Side-chain swaps in a nanobody against a thioredoxin family protein

A histidine stood out in this largely helical site, with small alanines, leucines and charged residues for neighbours. The target was a thioredoxin family protein from the Bacteroidota/Chlorobiota group, and the binder was a nanobody. All structures and binding changes here were computed, and none was checked by measurement.

Target sequence: MKNVAILGSGCSKCKVLEQRLQDLKAAHALDISVVKVTDLEQIISHGVMMTPGLVIDGQLKSVGTVPKDSQLLEWLKE

Starting nanobody: EVQLVESGGGLVQPGGSLRLSCTASGMIYGIYSEGWYRQAPGNQRELAATIFSDGSTYYADSVKGRFTISRDKNTVYLQMNSLKPEDTAVYYCHLALLLRGGRLRNYWGQGTQVTVSS

This is the structural model for those sequences.
């Protein structure tokens, strides 16, 4: 199981990213846990100065964007 | 009702090629992704390749560079080149539709056997 964290406090891109991850999980039966991190100090501690931040198994993968489904799937199947 | 029909499987020697086809019929709205899974004897079914509605693709590391997924109208293809004995499996067509309300519906074909053996 991979642990996925979305760093952000309810921004529109954050909501799109969450939905995109849930869609991928449902389409490909991915064994992932998606959580949202809204605490500002925790967000900044990952080096994220522009939300959303995407962290997979403790590694920061993107900042300030909503990655494409194909890119997300590649990271989630690593 | 959506139905998926695979074809193109068979017996081929190592290094050979096959082209799988999957034709979808029925009421098809809101395609999210189309793809190919495979299941070797004694193993779990695994994703081999997917093409998303925007045309971007994903390939498993084990097939990257050898397999190419493409689509034309209601048919999705998997071109399999440089086949190895390890590619021997039942290949399943997969379709994910994004329905109204944001729910995904998954559809599967019945499978086509690919055997790579000398």

Numbering runs sequentially along each chain, without an antibody scheme. Every swap was on the nanobody, and each variant was built on and compared with the best so far, the working design.

At the start, the nanobody's Tyr37, Leu47 and Thr50 surrounded the target's His28. Its CDR2 loop lay over target Leu73 and Ser70, while CDR3 met target Ala26 and Ala27.

Our model estimated that leucine 104 to valine, in CDR3, left binding about the same. Leu104 had touched target Asp23, Ala26 and Ala27, and the shorter valine kept only the alanines. The nanobody's Leu47 also slipped off target His28. Neither lost contact seemed to matter much, and the swap was not kept.

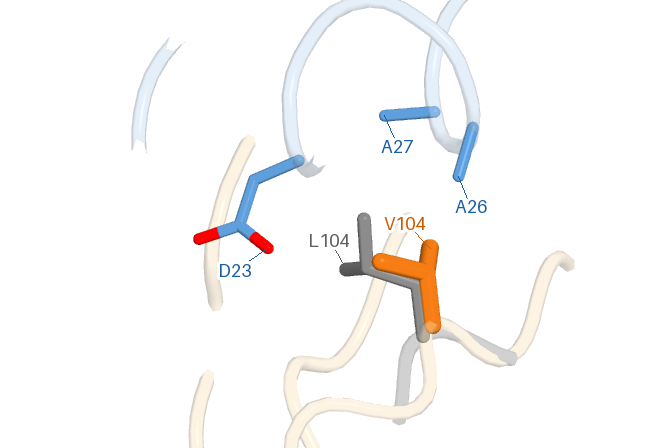
Leucine 104 to valine beside target Asp23, Ala26 and Ala27, with the old side chain gray, the new one orange and target residues blue. Only one of the repeated predictions is pictured each time, with dashes for its possible hydrogen bonds; the discussion ignores those that don't recur across predictions.

Phenylalanine 52 to leucine and serine 56 to threonine, placed together in CDR2, shifted predicted binding sharply downward. Phe52 had rested against target Leu24, Asp69, Ser70 and Leu73, and Ser56 had hydrogen-bonded to Ser70. The variant had no reliable placement on the target. Leucine may have covered that patch poorly, or threonine's extra methyl may have crowded it.

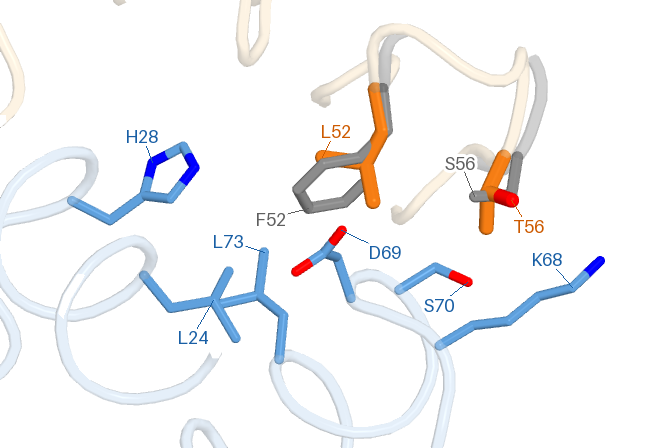
Phenylalanine 52 to leucine and serine 56 to threonine, overlaid on the earlier pose near target Leu24, Ser70 and Leu73.

Carrying alanine 96 to serine in CDR3, the nanobody was predicted to attach more firmly. Ala96 had only grazed target Ala27, whereas serine sat against it, and the nanobody's Asn106 now did too. The slightly larger side chain probably snugged up the fit around this small residue. Ser96 entered the working design.

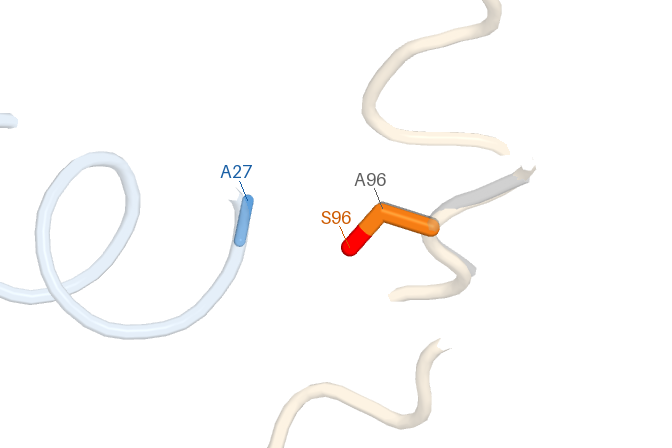
Alanine 96 to serine beside target Ala27.

Against the working design, tyrosine 29 to phenylalanine in CDR1 was predicted to give a poorer binder. Neither ring made lasting contact with the target, so the interface did not explain the cost of removing the hydroxyl. Tyr29 stayed.

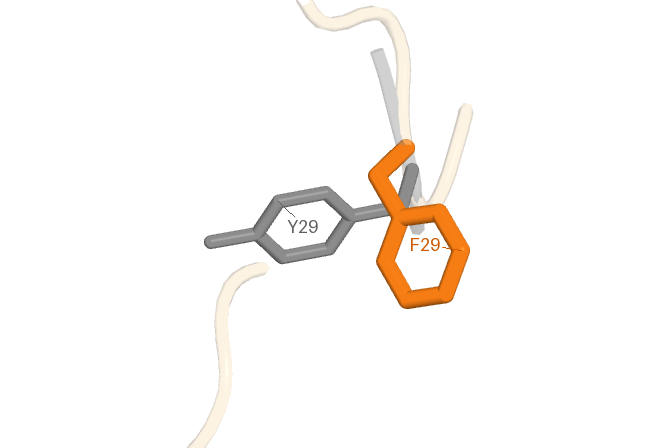
Tyrosine 29 to phenylalanine, with no target residue near enough to draw.

As a result of threonine 50 to valine in CDR2 and leucine 104 to valine, predicted affinity rose. Val50 kept threonine's contact with target His28 and added Leu73, plausibly because a methyl suits a leucine neighbour better than a hydroxyl does. Val104 again gave up target Asp23, and Leu47 again left His28. The earlier neutral result for Val104 pointed to Val50 as the likelier contributor, though it was never tried alone. Both were carried forward.

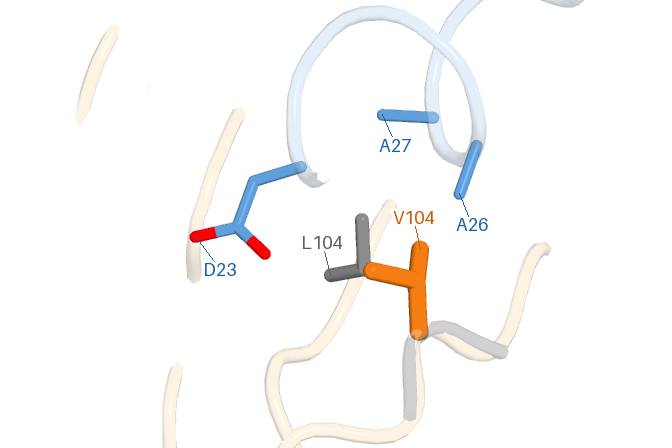
Leucine 104 to valine beside target Asp23, Ala26 and Ala27.

The model estimated that tyrosine 58 to proline, in CDR2, greatly diminished binding. Tyr58 had lain across target Leu73, Glu74 and Lys77, where a broad ring can cover both a leucine and the hydrocarbon stems of charged side chains. Proline lacks that reach and can distort a strand, which may be why no dependable complex emerged.

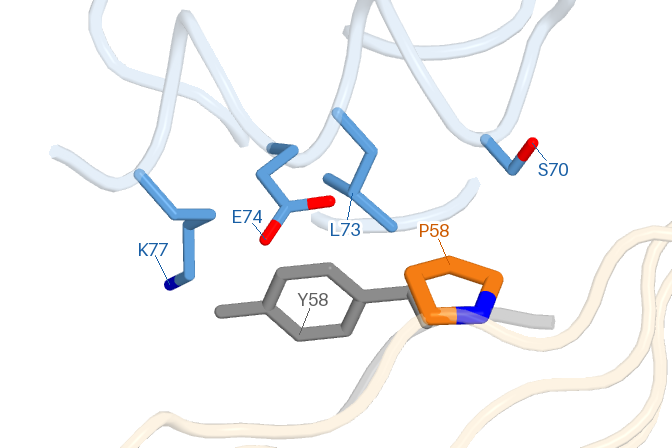
Tyrosine 58 to proline, overlaid on the earlier pose near target Leu73, Glu74 and Lys77.

Aspartate 54 to proline and serine 56 to glycine, introduced together in CDR2, moved predicted binding far in the unfavorable direction. Asp54 had just brushed target Lys68, and Ser56 had bonded to Ser70. The model could not place this variant with confidence. Stiffening one position while loosening another may have reshaped the turn next to the nanobody's Phe52.

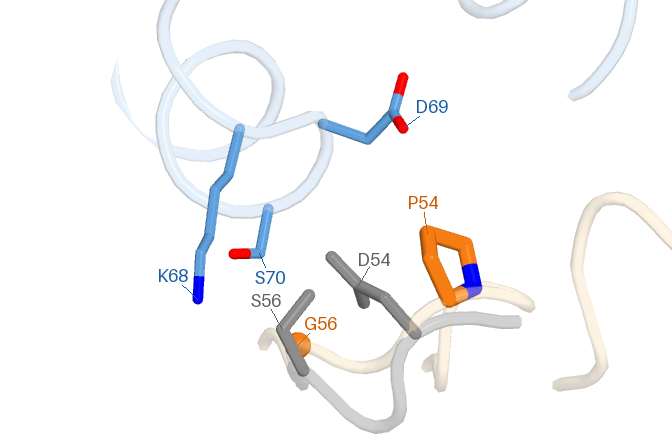
Aspartate 54 to proline and serine 56 to glycine, overlaid on the earlier pose near target Lys68, Asp69 and Ser70.

With aspartate 54 to serine and serine 56 to alanine, the nanobody was expected to hold on much less firmly. The pair removed both the negative charge near target Lys68 and the hydroxyl bonding to Ser70, and again no convincing pose resulted. Even modest swaps could apparently upset this turn.

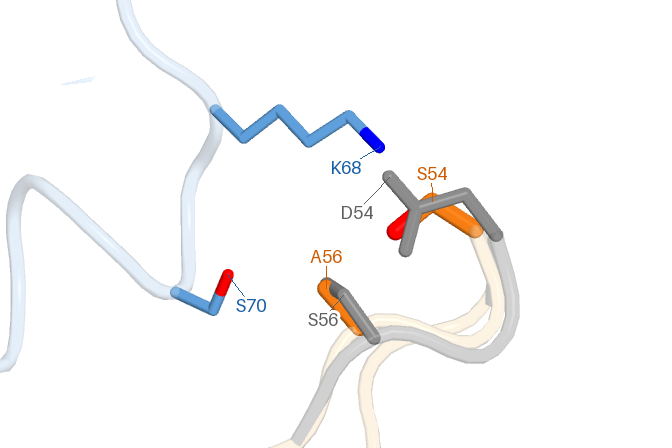
Aspartate 54 to serine and serine 56 to alanine, overlaid on the earlier pose near target Lys68 and Ser70.

Compared with the working design, asparagine 106 to threonine in CDR3 was predicted to leave the binder essentially unchanged. Threonine still touched target Ala27 but lost asparagine's hydrogen bond to the Ala26 backbone. The nanobody's Ser96 gained a bond to the Ala27 backbone, perhaps compensating. Asn106 was retained.

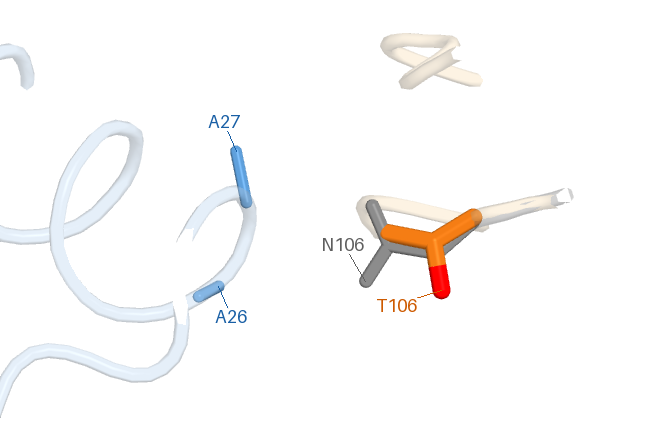
Asparagine 106 to threonine beside target Ala26 and Ala27.

Following tyrosine 32 to lysine in CDR1, a great deal of predicted affinity was lost. Tyr32 had nestled among target Asp23, Leu24, Ala27 and Asp69, and hydrogen-bonded to Asp69. Lysine might seem a good match for those aspartates, yet the variant found no reliable pose. A flexible, charged chain apparently could not replace the ring's packing.

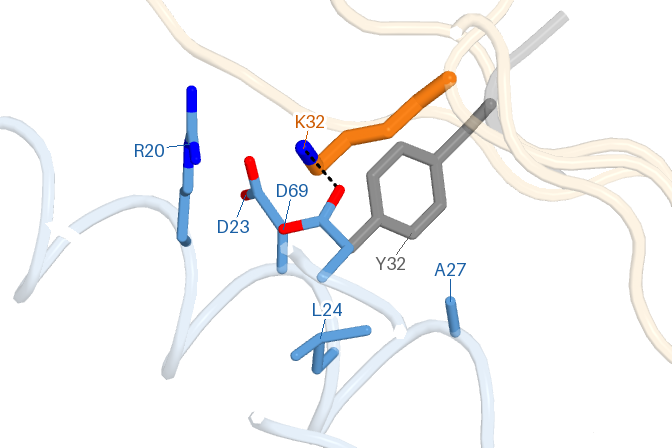
Tyrosine 32 to lysine near target Asp23, Leu24, Ala27 and Asp69.

Our model estimated that tyrosine 32 to tryptophan, with leucine 98 to valine in CDR3, weakened binding. Tryptophan kept tyrosine's contacts, including the bond to target Asp69, and Val98 settled against Asp23, which leucine had only skimmed. The nanobody's Asp54 and Ser56 gained bonds to the backbone of target Asp69 and Ser70, respectively. However, Asp54 came close to the like-charged Asp69, and Val50 lost target Leu73. Those costs may have outweighed the gains, and the pair was dropped.

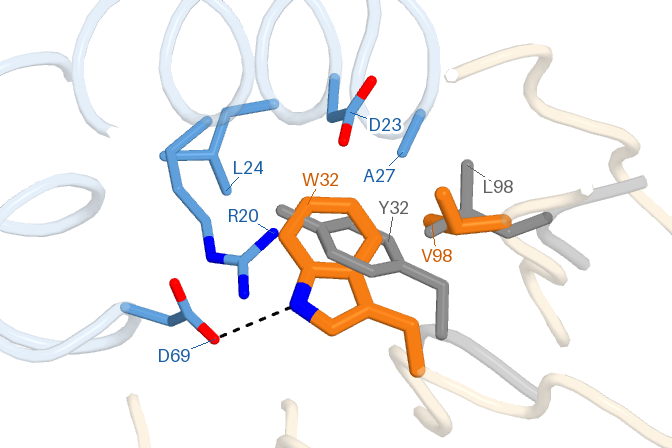
Tyrosine 32 to tryptophan and leucine 98 to valine near target Asp23, Leu24, Ala27 and Asp69.

Serine 56 to glycine and arginine 103 to proline, when placed in the working design, shifted predicted binding favorably. Glycine gave up the hydrogen bond to target Ser70 and merely grazed it, while CDR3 position 103 had no steady contact before or after. The contacts did not explain the gain, though glycine may have eased the turn or proline steadied CDR3. Both were kept, and Gly56 being tolerated here cast suspicion on its earlier partner, Pro54.

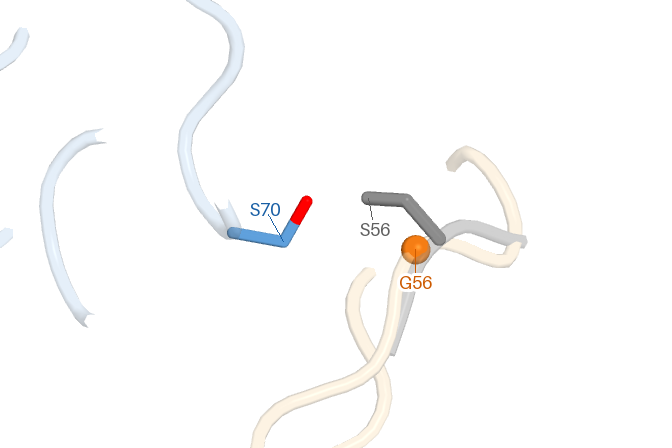
Serine 56 to glycine beside target Ser70.

Carrying tyrosine 58 to tryptophan and valine 104 to isoleucine, the nanobody was predicted to attach about as firmly as before. Tryptophan covered the same target Leu73, Glu74 and Lys77, and isoleucine, like valine in the working design, touched Asp23, Ala26 and Ala27. The extra bulk seemed to fit without finding new partners. Neither swap was adopted.

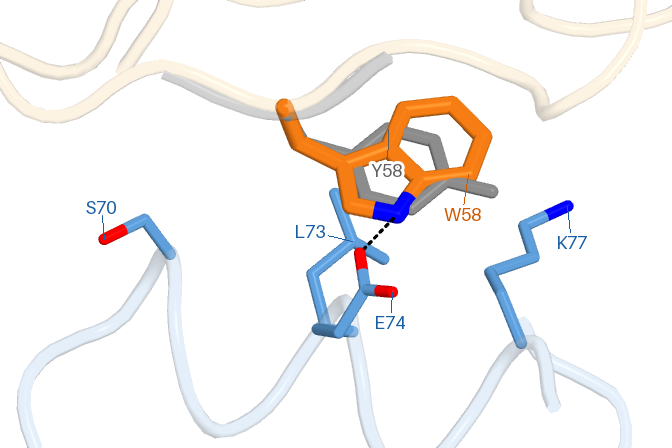
Tyrosine 58 to tryptophan beside target Leu73, Glu74 and Lys77.

Relative to the working design, serine 33 to arginine in CDR1 with asparagine 106 to isoleucine was predicted to make a far poorer binder. Ser33 had been hydrogen-bonding to target His28, and Asn106 to the Ala26 backbone. No trustworthy pose remained. Since threonine had been acceptable at 106, crowding of His28 by arginine was the likelier cause, though isoleucine could have contributed.

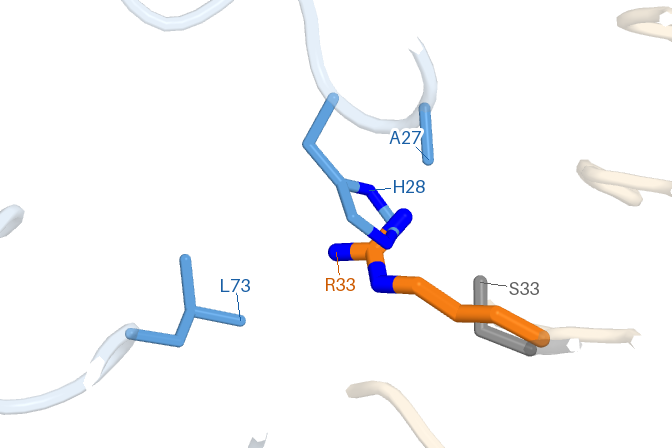
Serine 33 to arginine, overlaid on the earlier pose near target Ala27, His28 and Leu73.

As a result of serine 33 to proline and valine 50 to threonine, computed affinity fell steeply. Proline removed the hydroxyl that bonded to target His28, and threonine made the contact with His28 and Leu73 more polar. The model could not settle on a complex. Earlier designs had docked with Thr50, so Pro33 was the stronger suspect.

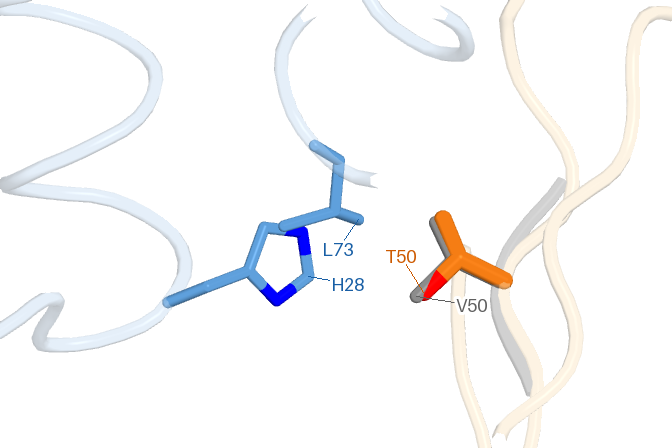
Valine 50 to threonine, overlaid on the earlier pose near target His28 and Leu73.

The model estimated that valine 50 to glycine with tyrosine 58 to isoleucine severely reduced binding. Both original side chains had leaned on target Leu73, with Val50 also meeting His28 and Tyr58 reaching Glu74 and Lys77. Shrinking both probably stripped away too much cover, and no credible pose was found.

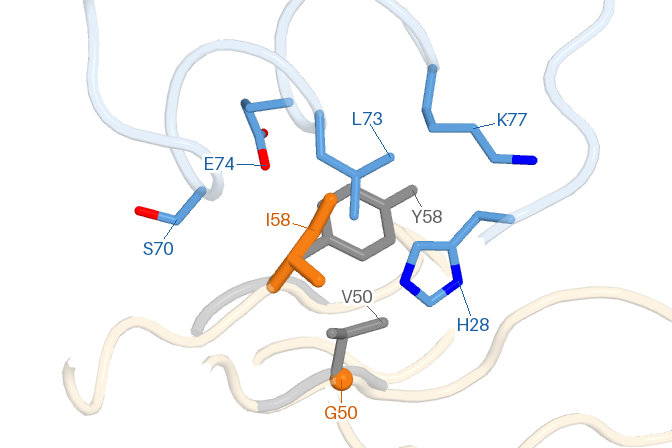
Valine 50 to glycine and tyrosine 58 to isoleucine, overlaid on the earlier pose near target His28, Leu73, Glu74 and Lys77.

Glycine 56 to alanine, put into the working design, shifted predicted binding unfavorably. Glycine had only brushed target Ser70, and alanine added just a glancing touch on Lys68. Such light contacts explained little, but the turn may prefer backbone angles that glycine adopts more easily. Gly56 stayed.

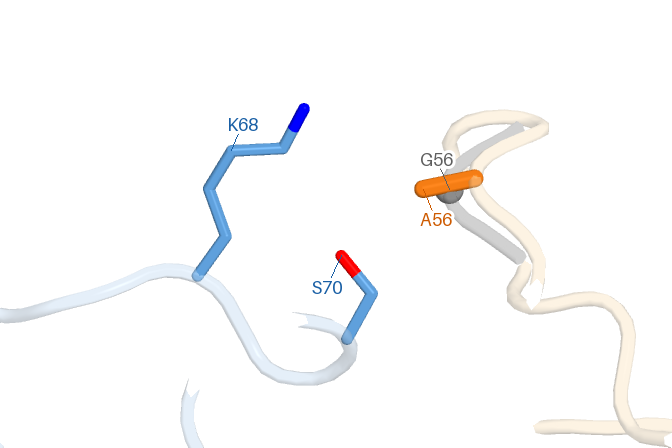
Glycine 56 to alanine near target Lys68 and Ser70.

The best design overall carried threonine 50 to valine, serine 56 to glycine, alanine 96 to serine, arginine 103 to proline and leucine 104 to valine. It was predicted to bind far better than the start, with a confidently modelled interface.

Final nanobody: EVQLVESGGGLVQPGGSLRLSCTASGMIYGIYSEGWYRQAPGNQRELAAVIFSDGGTYYADSVKGRFTISRDKNTVYLQMNSLKPEDTAVYYCHLSLLLRGGPVRNYWGQGTQVTVSS

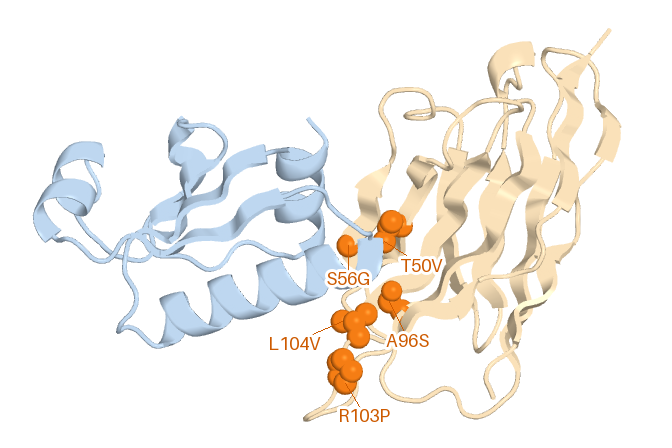
The final complex, with the target pale blue, the nanobody pale orange and the side chains that differ from the start as orange spheres.

For this target, the predictions favored aromatic rings on the nanobody: Tyr32 against target Leu24 and Asp69, Phe52 over Leu24 and Leu73, and tyrosine or perhaps tryptophan at 58 across Leu73, Glu74 and Lys77. Around target His28, they favored hydrogen bonds from a small Ser33 and from Tyr37, with nonpolar Val50 bridging to Leu73. The target's Ala26 and Ala27 suited a compact Ser96, an aliphatic residue at 104, and bonds to their backbone from His94 and Asn106, with threonine also acceptable at 106. The nanobody's Lys64 paired with target Glu74, but was never varied.

Away from the main contacts, the predictions favored keeping Tyr29 and having Gly56 together with Pro103. They argued against replacing the interface rings with nonaromatic side chains and against alanine at 56. Replacing Ser33 or Asp54 also looked risky, although that evidence came only from paired swaps.